# Designing a minibinder against Csm2

Our target is Csm2 from Cyanophyceae, a small protein of type III CRISPR interference complexes. The site we will look at is a surface formed by its helices, where nonpolar side chains lie among polar and charged ones.

Here is the target sequence, which may cover just one domain: MTQTPIPRNSEDITVTMVNKIDKFTLGFQEYDIRELVNHTEKLGQQLVTKQLKTNQIRKFLDAVKRLKSKLDKSETRDFSVIKDDLVLLRPQLAYAAARQQKNNKDLGPVAPFKQVLEAAIKQVDTTKDFDRFVQLVESIIAYHKAAGGQDQ

And here is our starting binder, a helical protein of 72 residues: DDEAEEFLDSLTGVEFARMFIRYALENPDHSYEFIYNIAKALYDIYEDEMTPEEREAFLRLIARLDELRRRE

Predicted structure:
């Protein structure tokens, strides 16, 4: 096998993930865990390449962990306990991305993270969906750090 | 196949972290440096959910990965 210099014909992992998520009919739990891990490895690398800093997304991890704790402490462990709280992440993601956008071709370093999470949140309606969503967020952050992502 | 053996909603965060590391080790393209950085990130994420015994085991794994990456 020869690794010739390939013209920039980038497979955009963000587009791949969003398209896959948008096709789910039973919710985010449909995201196969091995495939999710493989995809988030590529996304983490893309985010490092775009120079995303961990501190720019830490608040979203913290918010998701708070929702997980609230759900785990509830009597029913039913998604309805946190449903409205989760939806409120969407405007926060949108604002973070809008602040970085310079033009239609430079959406900023947080945009791939926002695009994937927004697509995923739309598919979270049950506790099983949310548990998989937590895994998505944690995997992105773990791989971003592993790929060399800096805190600041 | 692992789906058929799992309880509904059975994965805890610590269990996911172990699966994550095992899966990372299965890929021969992953260096020990890369897996070491994953393990450190997962420890930071899941430390508050771990028992003292789980923390100790995880820290031993990190130390072993640190040793392996230095020989790489």
């Amino acid at each position: 096998m020869t690794q010739t210099p390939i013209p920039r014909n980038s497979e955009d992992i963000t587009v791949t993930m969003v398209n896959k998520i948008d096709k789910f009919t039973l919710g985010f739990q449909e995201y196969d865990i091995r495939e999710l891990v493989n995809h988030t490895e590529k996304l983490g690398q893309q985010l490092v390449t775009k120079q995303l800093k961990t501190n720019q997304i830490r608040k979203f991890l913290d918010a998701v962990k708070r929702l997980k704790s609230k759900l785990d402490k509830s009597e029913t462990r039913d998604f309805s306990v946190i449903k409205d709280d989760l939806v409120l992440l969407r405007p926060q993601l949108a604002y973070a991305a809008a602040r970085q956008q310079k033009n239609n071709k430079d959406l900023g370093p947080v945009a791939p993270f926002k695009q994937v999470l927004e697509a995923a949140i739309k598919q979270v309606d049950t506790t099983k969906d949310f548990d998989r969503f937590v895994q998505l967020v944690e995997s992105i952050i773990a791989y971003h750090k592993a790929a060399g992502g800096q805190d600041q | 196949d692992d789906e058929a053996e799992e309880f509904l909603d059975s994965l805890t965060g610590v269990e996911f972290a172990r699966m994550f590391i095992r899966y990372a080790l299965e890929n021969p393209d992953h260096s020990y440096e890369f897996i070491y950085n994953i393990a450190k990130a997962l420890y930071d994420i899941y430390e508050d959910e771990m028992t003292p015994e789980e923390r100790e085991a995880f820290l031993r794994l990190i130390a072993r990965l640190d040793e392996l990456r230095r020989r790489e």

Every structure and binding effect you will hear about comes from computation, not experiment. Each mutant is built on the best design so far, which I'll call the template, and compared with it. We begin with a binder that the modelling cannot place reliably on the target.

## A41G

We start in the binder's third helix with A41G, which is predicted to be damaging. Neither version settles on the target, so contacts cannot tell us why. Glycine does tend to destabilize helices, which may contribute.

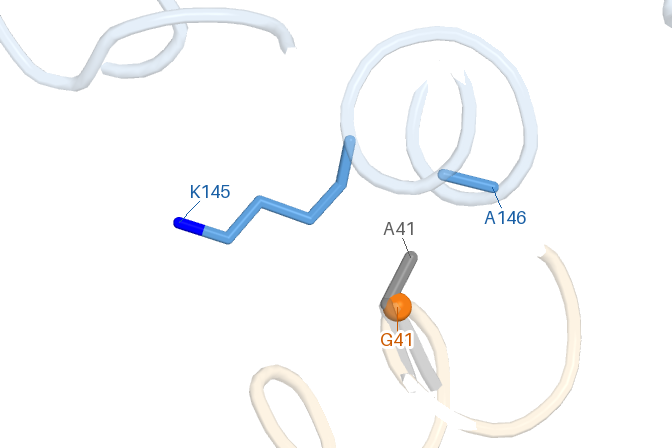
A41G near the target's Lys145 and Ala146, with the old binder laid onto the new pose, the old side chain in gray, the new in orange and target residues in blue. Each close-up shows one of several predicted models, with close polar atoms joined by dashes; some don't hold up in repeat predictions, and the text doesn't count them.

## F16Y/A41G/L42F

Now combine that glycine with F16Y in the second helix and L42F in the third. The prediction is again damaging. We have added a hydroxyl at one position and a ring at another, but with no reliable pose we cannot apportion the blame.

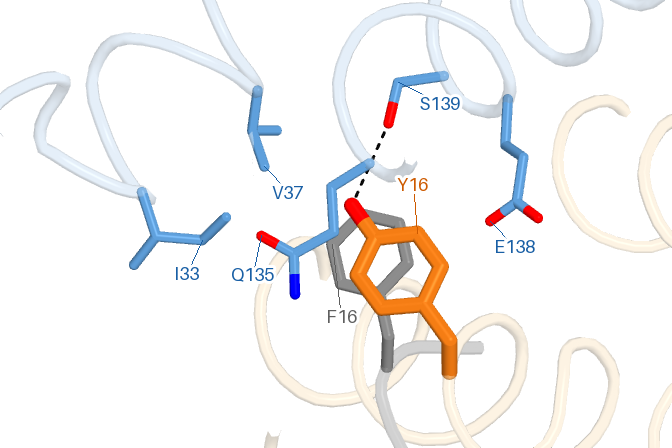
F16Y, with the target's Ile33, Val37, Gln135, Glu138 and Ser139.

## D9E

D9E, in the first helix, is predicted to be tolerated, with essentially no change. The side chain grows longer and keeps its charge, and the binder's placement stays uncertain. We keep the starting design.

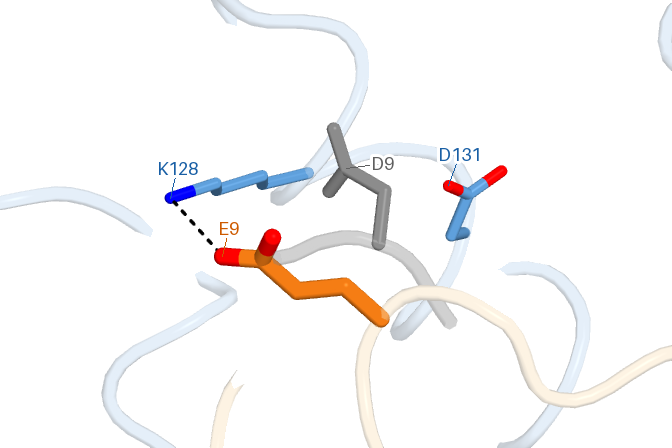
D9E, with the target's Lys128 and Asp131.

## L8D/F34M/N37Y

Taken together, L8D, F34M and N37Y are predicted to be damaging. The first helix trades a nonpolar residue for an acid, while the third loses one ring and gains another. There is still no dependable interface to explain the result.

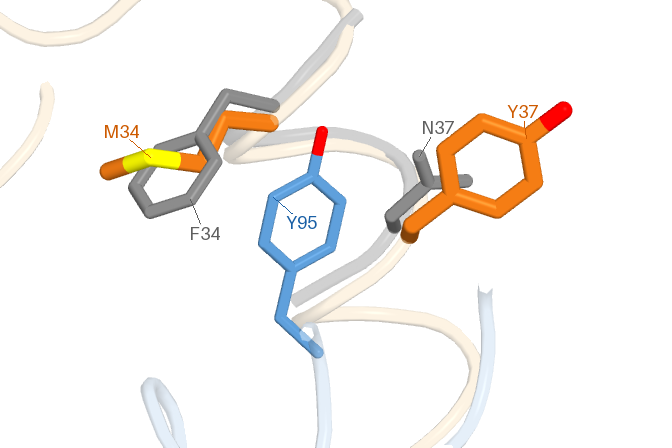
F34M and N37Y near the target's Tyr95, with the old binder laid onto the new pose.

## F7L

Back in the first helix, F7L is predicted to be advantageous. The binder now adopts a pose we can read, yet its Leu7 makes no lasting contact with the target. The benefit is presumably indirect, perhaps through the way the binder's helices fit together. This mutant becomes our template.

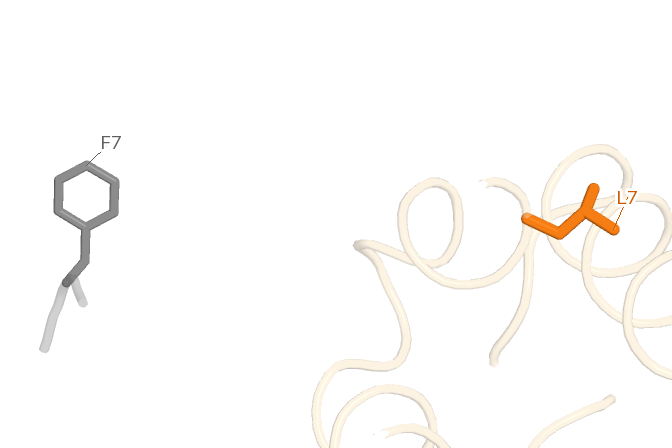
F7L, with the old binder laid onto the new pose and no target residue near enough to draw.

## H30D

H30D, in the loop between the second and third helices, is predicted to be severely damaging. The binder's His30 forms a hydrogen bond with the target's Glu41, and with aspartate there, the pose becomes uncertain. The likely reason is that we have removed a hydrogen bond donor and set one acid against another.

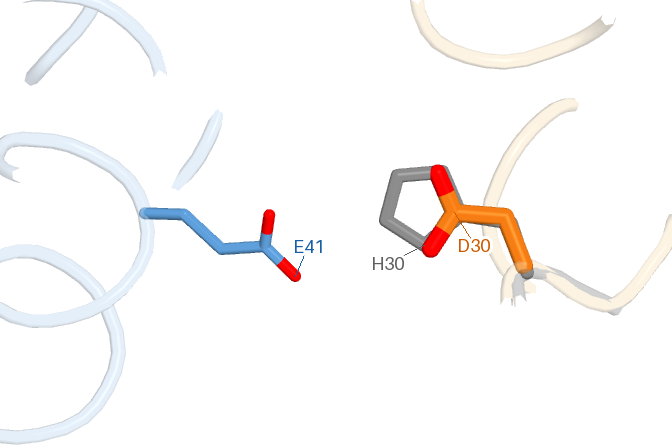
H30D beside the target's Glu41, with the mutant laid onto the template's pose.

## F20M/E33K/K40E

Next comes F20M in the second helix, with the charge reversals E33K and K40E in the third. This set is predicted to be strongly advantageous.

The binder's Phe20 lies against the target's Ser139, Ala142 and Tyr143; methionine keeps Ser139 and Tyr143 but lets go of Ala142. Meanwhile, the binder's Phe16 gains contact with the target's Val37 and Ser139. Perhaps the flexible methionine lets the helix settle more closely. Binder positions 33 and 40 have no steady target contact before or after, but they could act through the fold or overall electrostatics, so the credit is shared. All three enter the template.

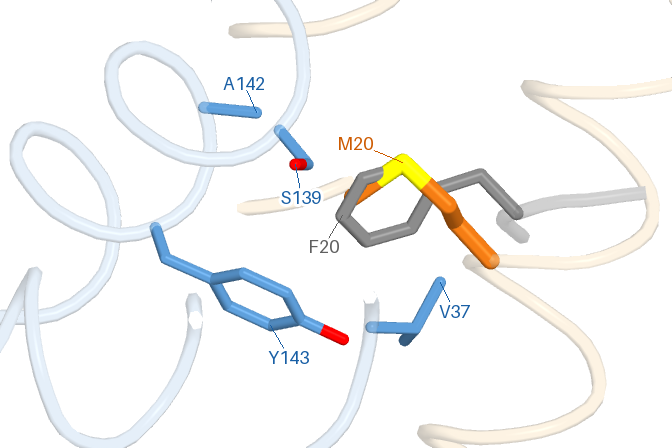
F20M, with the target's Val37, Ser139, Ala142 and Tyr143.

## F16Q/M20G/E49D

The combination F16Q/M20G/E49D is predicted to be highly damaging, and the binder no longer finds a reliable pose. Consider what it gives up. Its Phe16 covers the target's Ile33, Val37, Gln135 and Ser139, and its Met20 meets Ser139 and Tyr143. In the third helix, its Glu49 forms salt bridges with the target's Lys65 and Lys68. Lost nonpolar bulk and a shorter acid could each contribute.

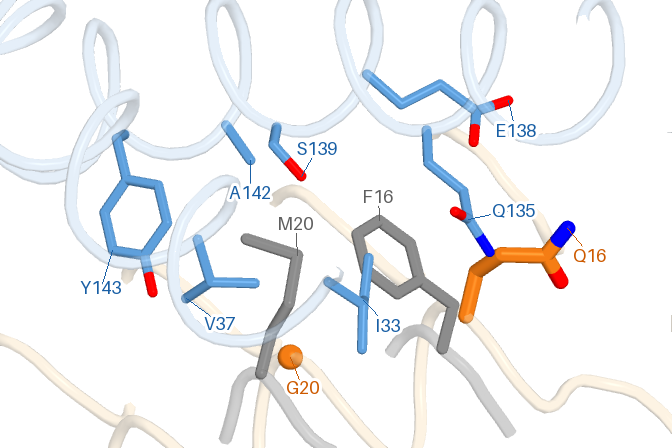
F16Q and M20G, with target residues including Ile33, Val37, Ser139 and Tyr143.

## Y23R

For Y23R, in the second helix, the predicted effect is very damaging. The binder's Tyr23 rests on the target's Arg34 and Val37. Arginine gains a hydrogen bond to the target's Asn38, but loses that packing and brings its positive charge close to Arg34. The salt bridge from the binder's Glu26 to Arg34 also goes. In this setting, the new bond apparently cannot pay for the repulsion and lost packing.

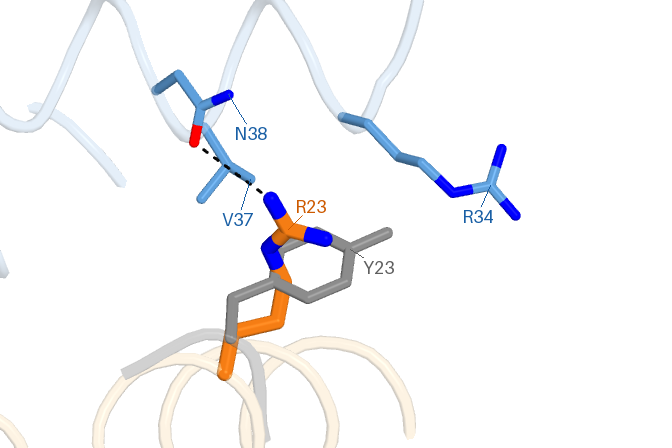
Y23R, with the target's Arg34, Val37 and Asn38.

## F16S/A41I/I45L

F16S/A41I/I45L is also predicted to be severely damaging, leaving no trustworthy pose. In the template, the binder's Ala41 sits against the target's Ala142 and Lys145. Its Ile45, a turn along, lies on Glu138, Ile141 and Ala142 and has a backbone-mediated hydrogen bond with Lys65. Enlarging the alanine and reshaping the isoleucine may spoil a close fit, though losing the ring of the binder's Phe16 could matter just as much.

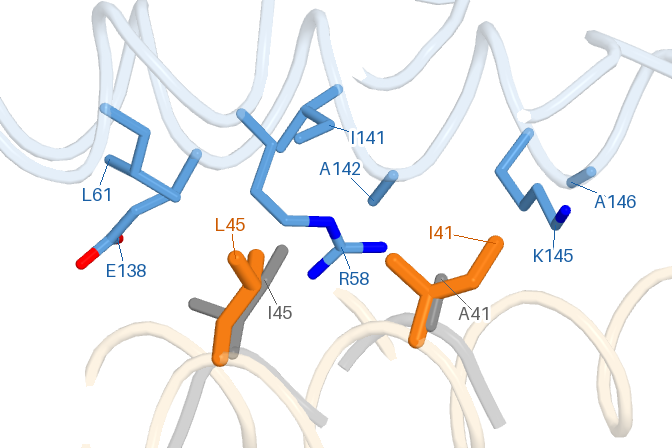
I45L and A41I, with target residues including Glu138, Ile141, Ala142 and Lys145.

## A41M/D44N/I45T

Staying in the third helix, we try A41M/D44N/I45T, and the prediction is heavily damaging. The binder moves to a different pose, with its Met41 on the target's Gln92 and its Thr45 against Lys59. Binder position 44 makes no steady contact either way. I would infer that a long residue at 41, a smaller polar one at 45, or both, fit poorly around the target's Ala142.

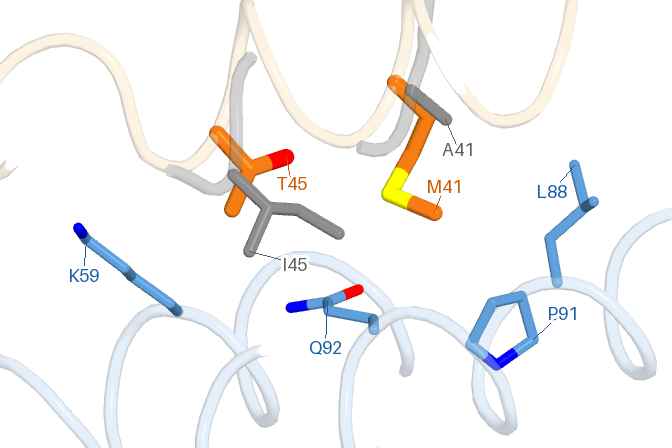
I45T and A41M, with the target's Lys59, Leu88, Pro91 and Gln92 and the old binder laid onto the new pose.

## F16L/H30A/L42V

F16L/H30A/L42V shrinks three side chains and is predicted to be strongly damaging. The binder's Leu16 still reaches the target's Ile33 and Gln135, but not Val37 or Ser139. Its Ala30 loses the hydrogen bond to Glu41, and its Val42 only grazes Ala142, where leucine made proper contact. The binder's Phe34 also leaves the target's Tyr143. Although its Met20 picks up Ala142, the interface seems to have thinned in too many places.

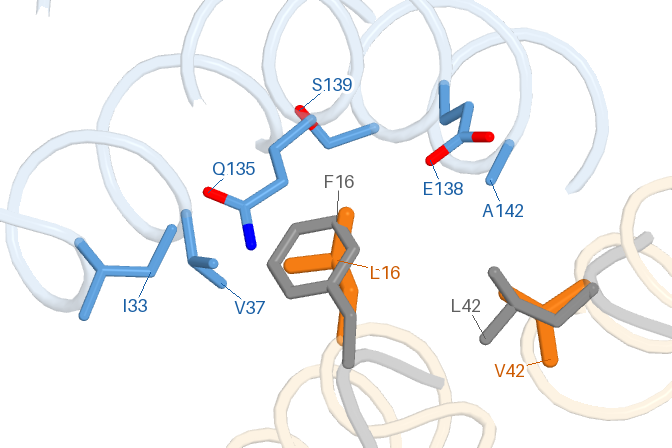
F16L and L42V, with target residues including Ile33, Val37, Ser139 and Ala142.

## F58M

Over in the fourth helix, F58M is predicted to be damaging. Neither side chain steadily touches the target. Elsewhere, the binder's Asp48 gains a salt bridge to the target's Lys65, while its Glu26 loses the one to Arg34. That trade does not clearly explain the outcome; the phenylalanine may help support the binder's fold.

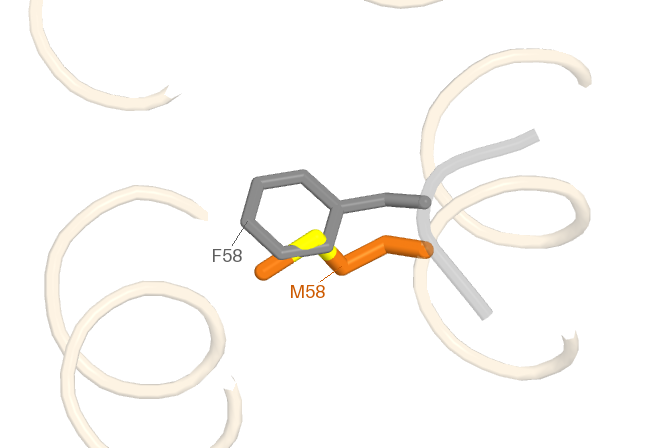
F58M, with no target residue close enough to be shown.

## Y23R/E26L/E49G

Y23R returns, now with E26L and E49G, and the mutant is predicted to be very damaging. The binder's Arg23 touches the target's Arg34, without the tyrosine's contact with Val37. The other substitutions remove the acids that paired with the target's Arg34, Lys65 and Lys68. Losing Glu49 also ends its close approach to the target's like-charged Glu138, but that relief appears insufficient.

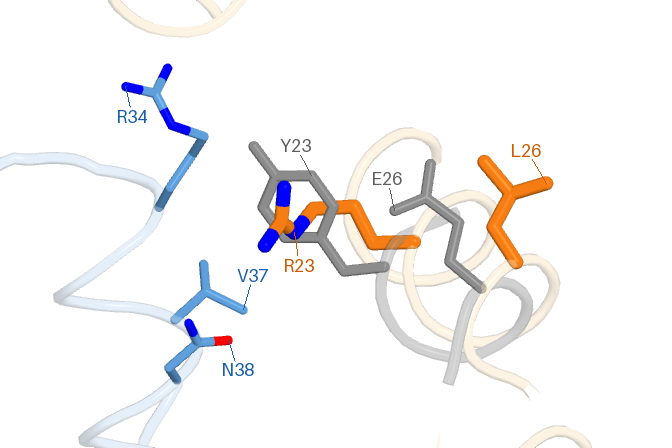
Y23R and E26L, with the target's Arg34, Val37 and Asn38.

## Y46F

Y46F removes just a hydroxyl from the third helix, and is predicted to be severely damaging. The ring still lies against the target's Glu138, but the hydrogen bond to it is gone. New contacts, from the binder's Ile45 to the target's Leu61 and from its Asp48 to Lys65, do not make up the difference. Because this substitution stands alone, it is good evidence that the modelled interface depends on that hydroxyl.

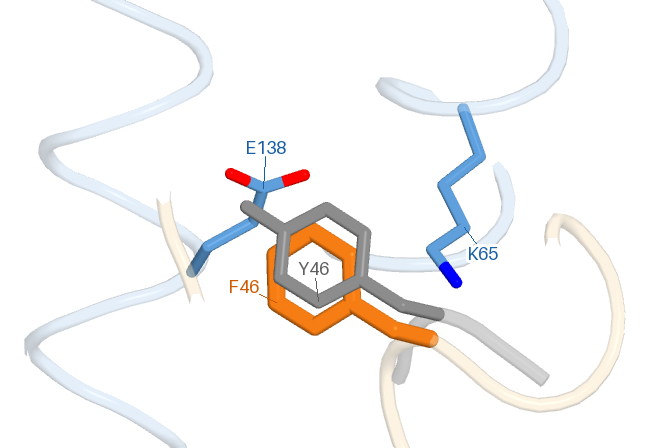
Y46F, with the target's Lys65 and Glu138.

## Y23W/E26I/I45R

With Y23W/E26I/I45R, we get a highly damaging prediction. There are gains: the binder's Trp23 adds the target's Ile33 to the tyrosine's contacts, its Arg45 forms a salt bridge with Glu138, and its Asn37 reaches Lys145. However, binder position 45 gives up the target's Ile141 and Ala142, Ile26 cannot pair with Arg34, and Glu49 loses its bridge to Lys65. The new contacts seem a poor exchange for the old.

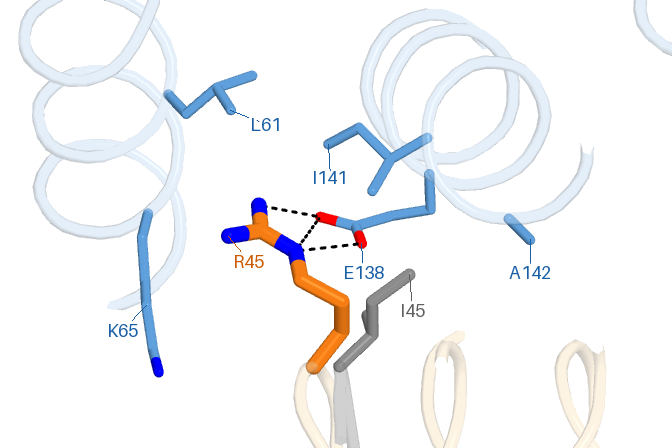
I45R, with the target's Leu61, Lys65, Glu138, Ile141 and Ala142.

## M19Y

In the second helix, M19Y is predicted to be strongly damaging. The binder's Met19 touches the target's Ile33, whereas tyrosine lies on Val37. The binder's Tyr23 and Glu26 both lose the target's Arg34, while its Asp9, Leu11 and Asp48 gain polar contacts with Arg132, Gln135 and Lys65, respectively. Such scattered changes suggest that the bulky ring nudges the whole binder into a poorer fit.

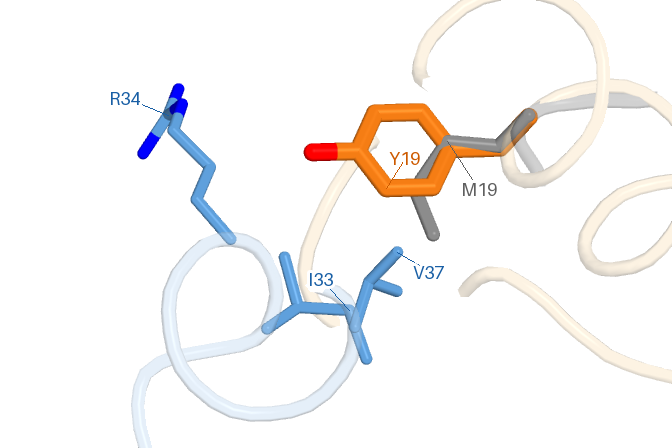
M19Y, with the target's Ile33, Arg34 and Val37.

## E15P/Y23R/I38L

Here Y23R comes with E15P in the second helix and I38L in the third. Together they are predicted to be highly advantageous, and they join the template.

The binder's Arg23 again forms a hydrogen bond with the target's Asn38, but now rests on Val37 and Asn38 with no close approach to Arg34. Its Leu38 keeps the isoleucine's contacts with the target's Tyr143 and Ala146 and adds Ala142. The binder's Met19 gains Arg34 and Val37, and its Phe34 gains Ala147. Binder position 15 has no steady target contact before or after, though proline may shape the start of its helix.

Notice that the bridge from the binder's Glu26 to the target's Arg34 is lost here too, so it looks dispensable. And since arginine alone was damaging, one or both companions presumably change its setting or outweigh its cost.

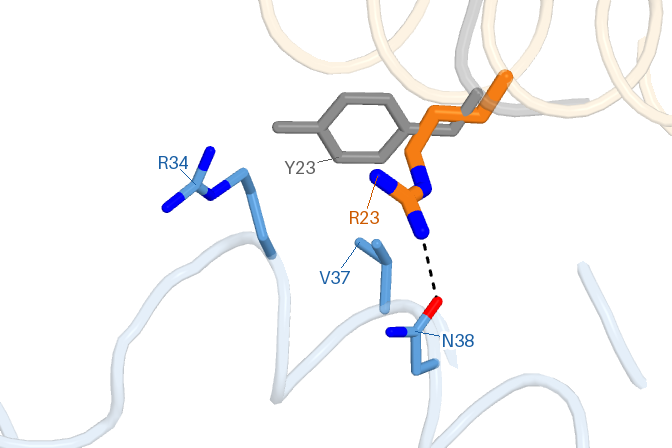
Y23R, with the target's Arg34, Val37 and Asn38.

## M19Q

M19Q is predicted to be tolerated, making no appreciable difference. The binder's Met19 lies against the target's Ile33, Arg34 and Val37, while glutamine only brushes Ile33 and Val37. That packing therefore seems to contribute little. Recalling the tyrosine, tried on an earlier template, a slim, flexible shape may matter more here than nonpolar character. The template keeps methionine.

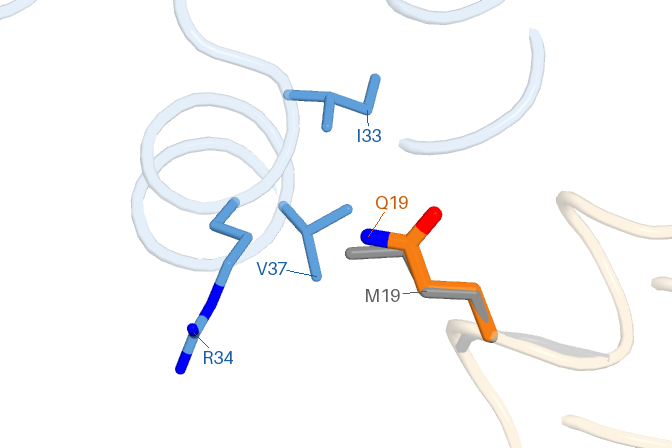
M19Q, with the target's Ile33, Arg34 and Val37.

## What the target asks of a binder

Our best design carries F7L/E15P/F20M/Y23R/E33K/I38L/K40E. It has a confidently modelled interface and is predicted to bind far better than the starting design.

Here is its sequence: DDEAEELLDSLTGVPFARMMIRRALENPDHSYKFIYNLAEALYDIYEDEMTPEEREAFLRLIARLDELRRRE

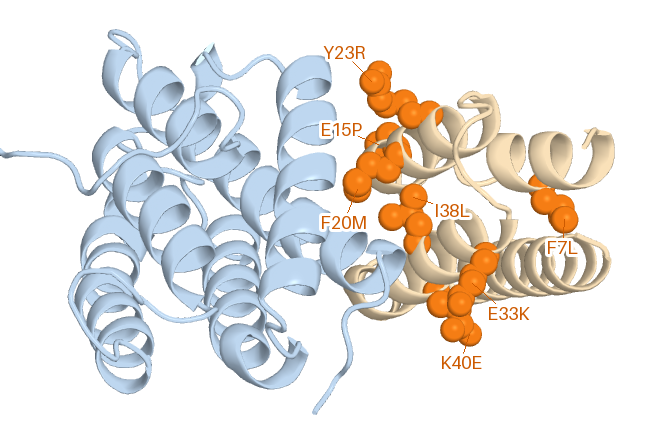
The whole final complex, with the target in pale blue, the binder in pale orange and side chains that differ from the start as orange spheres.

The predictions favor two binder helices presenting a mostly nonpolar face. On the second helix, Phe16 and Met20 cover the target's surface around Ile33, Val37, Ser139 and Tyr143, and position 19 suits a slim, flexible residue. On the third, Phe34, Leu38, a small Ala41, Leu42 and Ile45 fit along the target's stretch from Glu138 to Ala147. Most of these positions changed only in groups, so their individual weights are uncertain.

Around that face, the predictions favor polar partners: the binder's His30 for the target's Glu41, its Tyr46 hydroxyl for Glu138, and, less certainly, its Glu49 for Lys65 and Lys68. The binder's Arg23 suits the target's Asn38, but is favored only in the company of Pro15 and Leu38. Away from the interface, leucine is preferred at binder position 7 and phenylalanine at 58.

They argue against an acid facing the target's Glu41, an unbonded ring in place of the binder's Tyr46, and a positive charge crowding the target's Arg34. They also disfavor a bulky ring at binder position 19, and combinations that shrink position 16, enlarge 41 or replace the isoleucine at 45.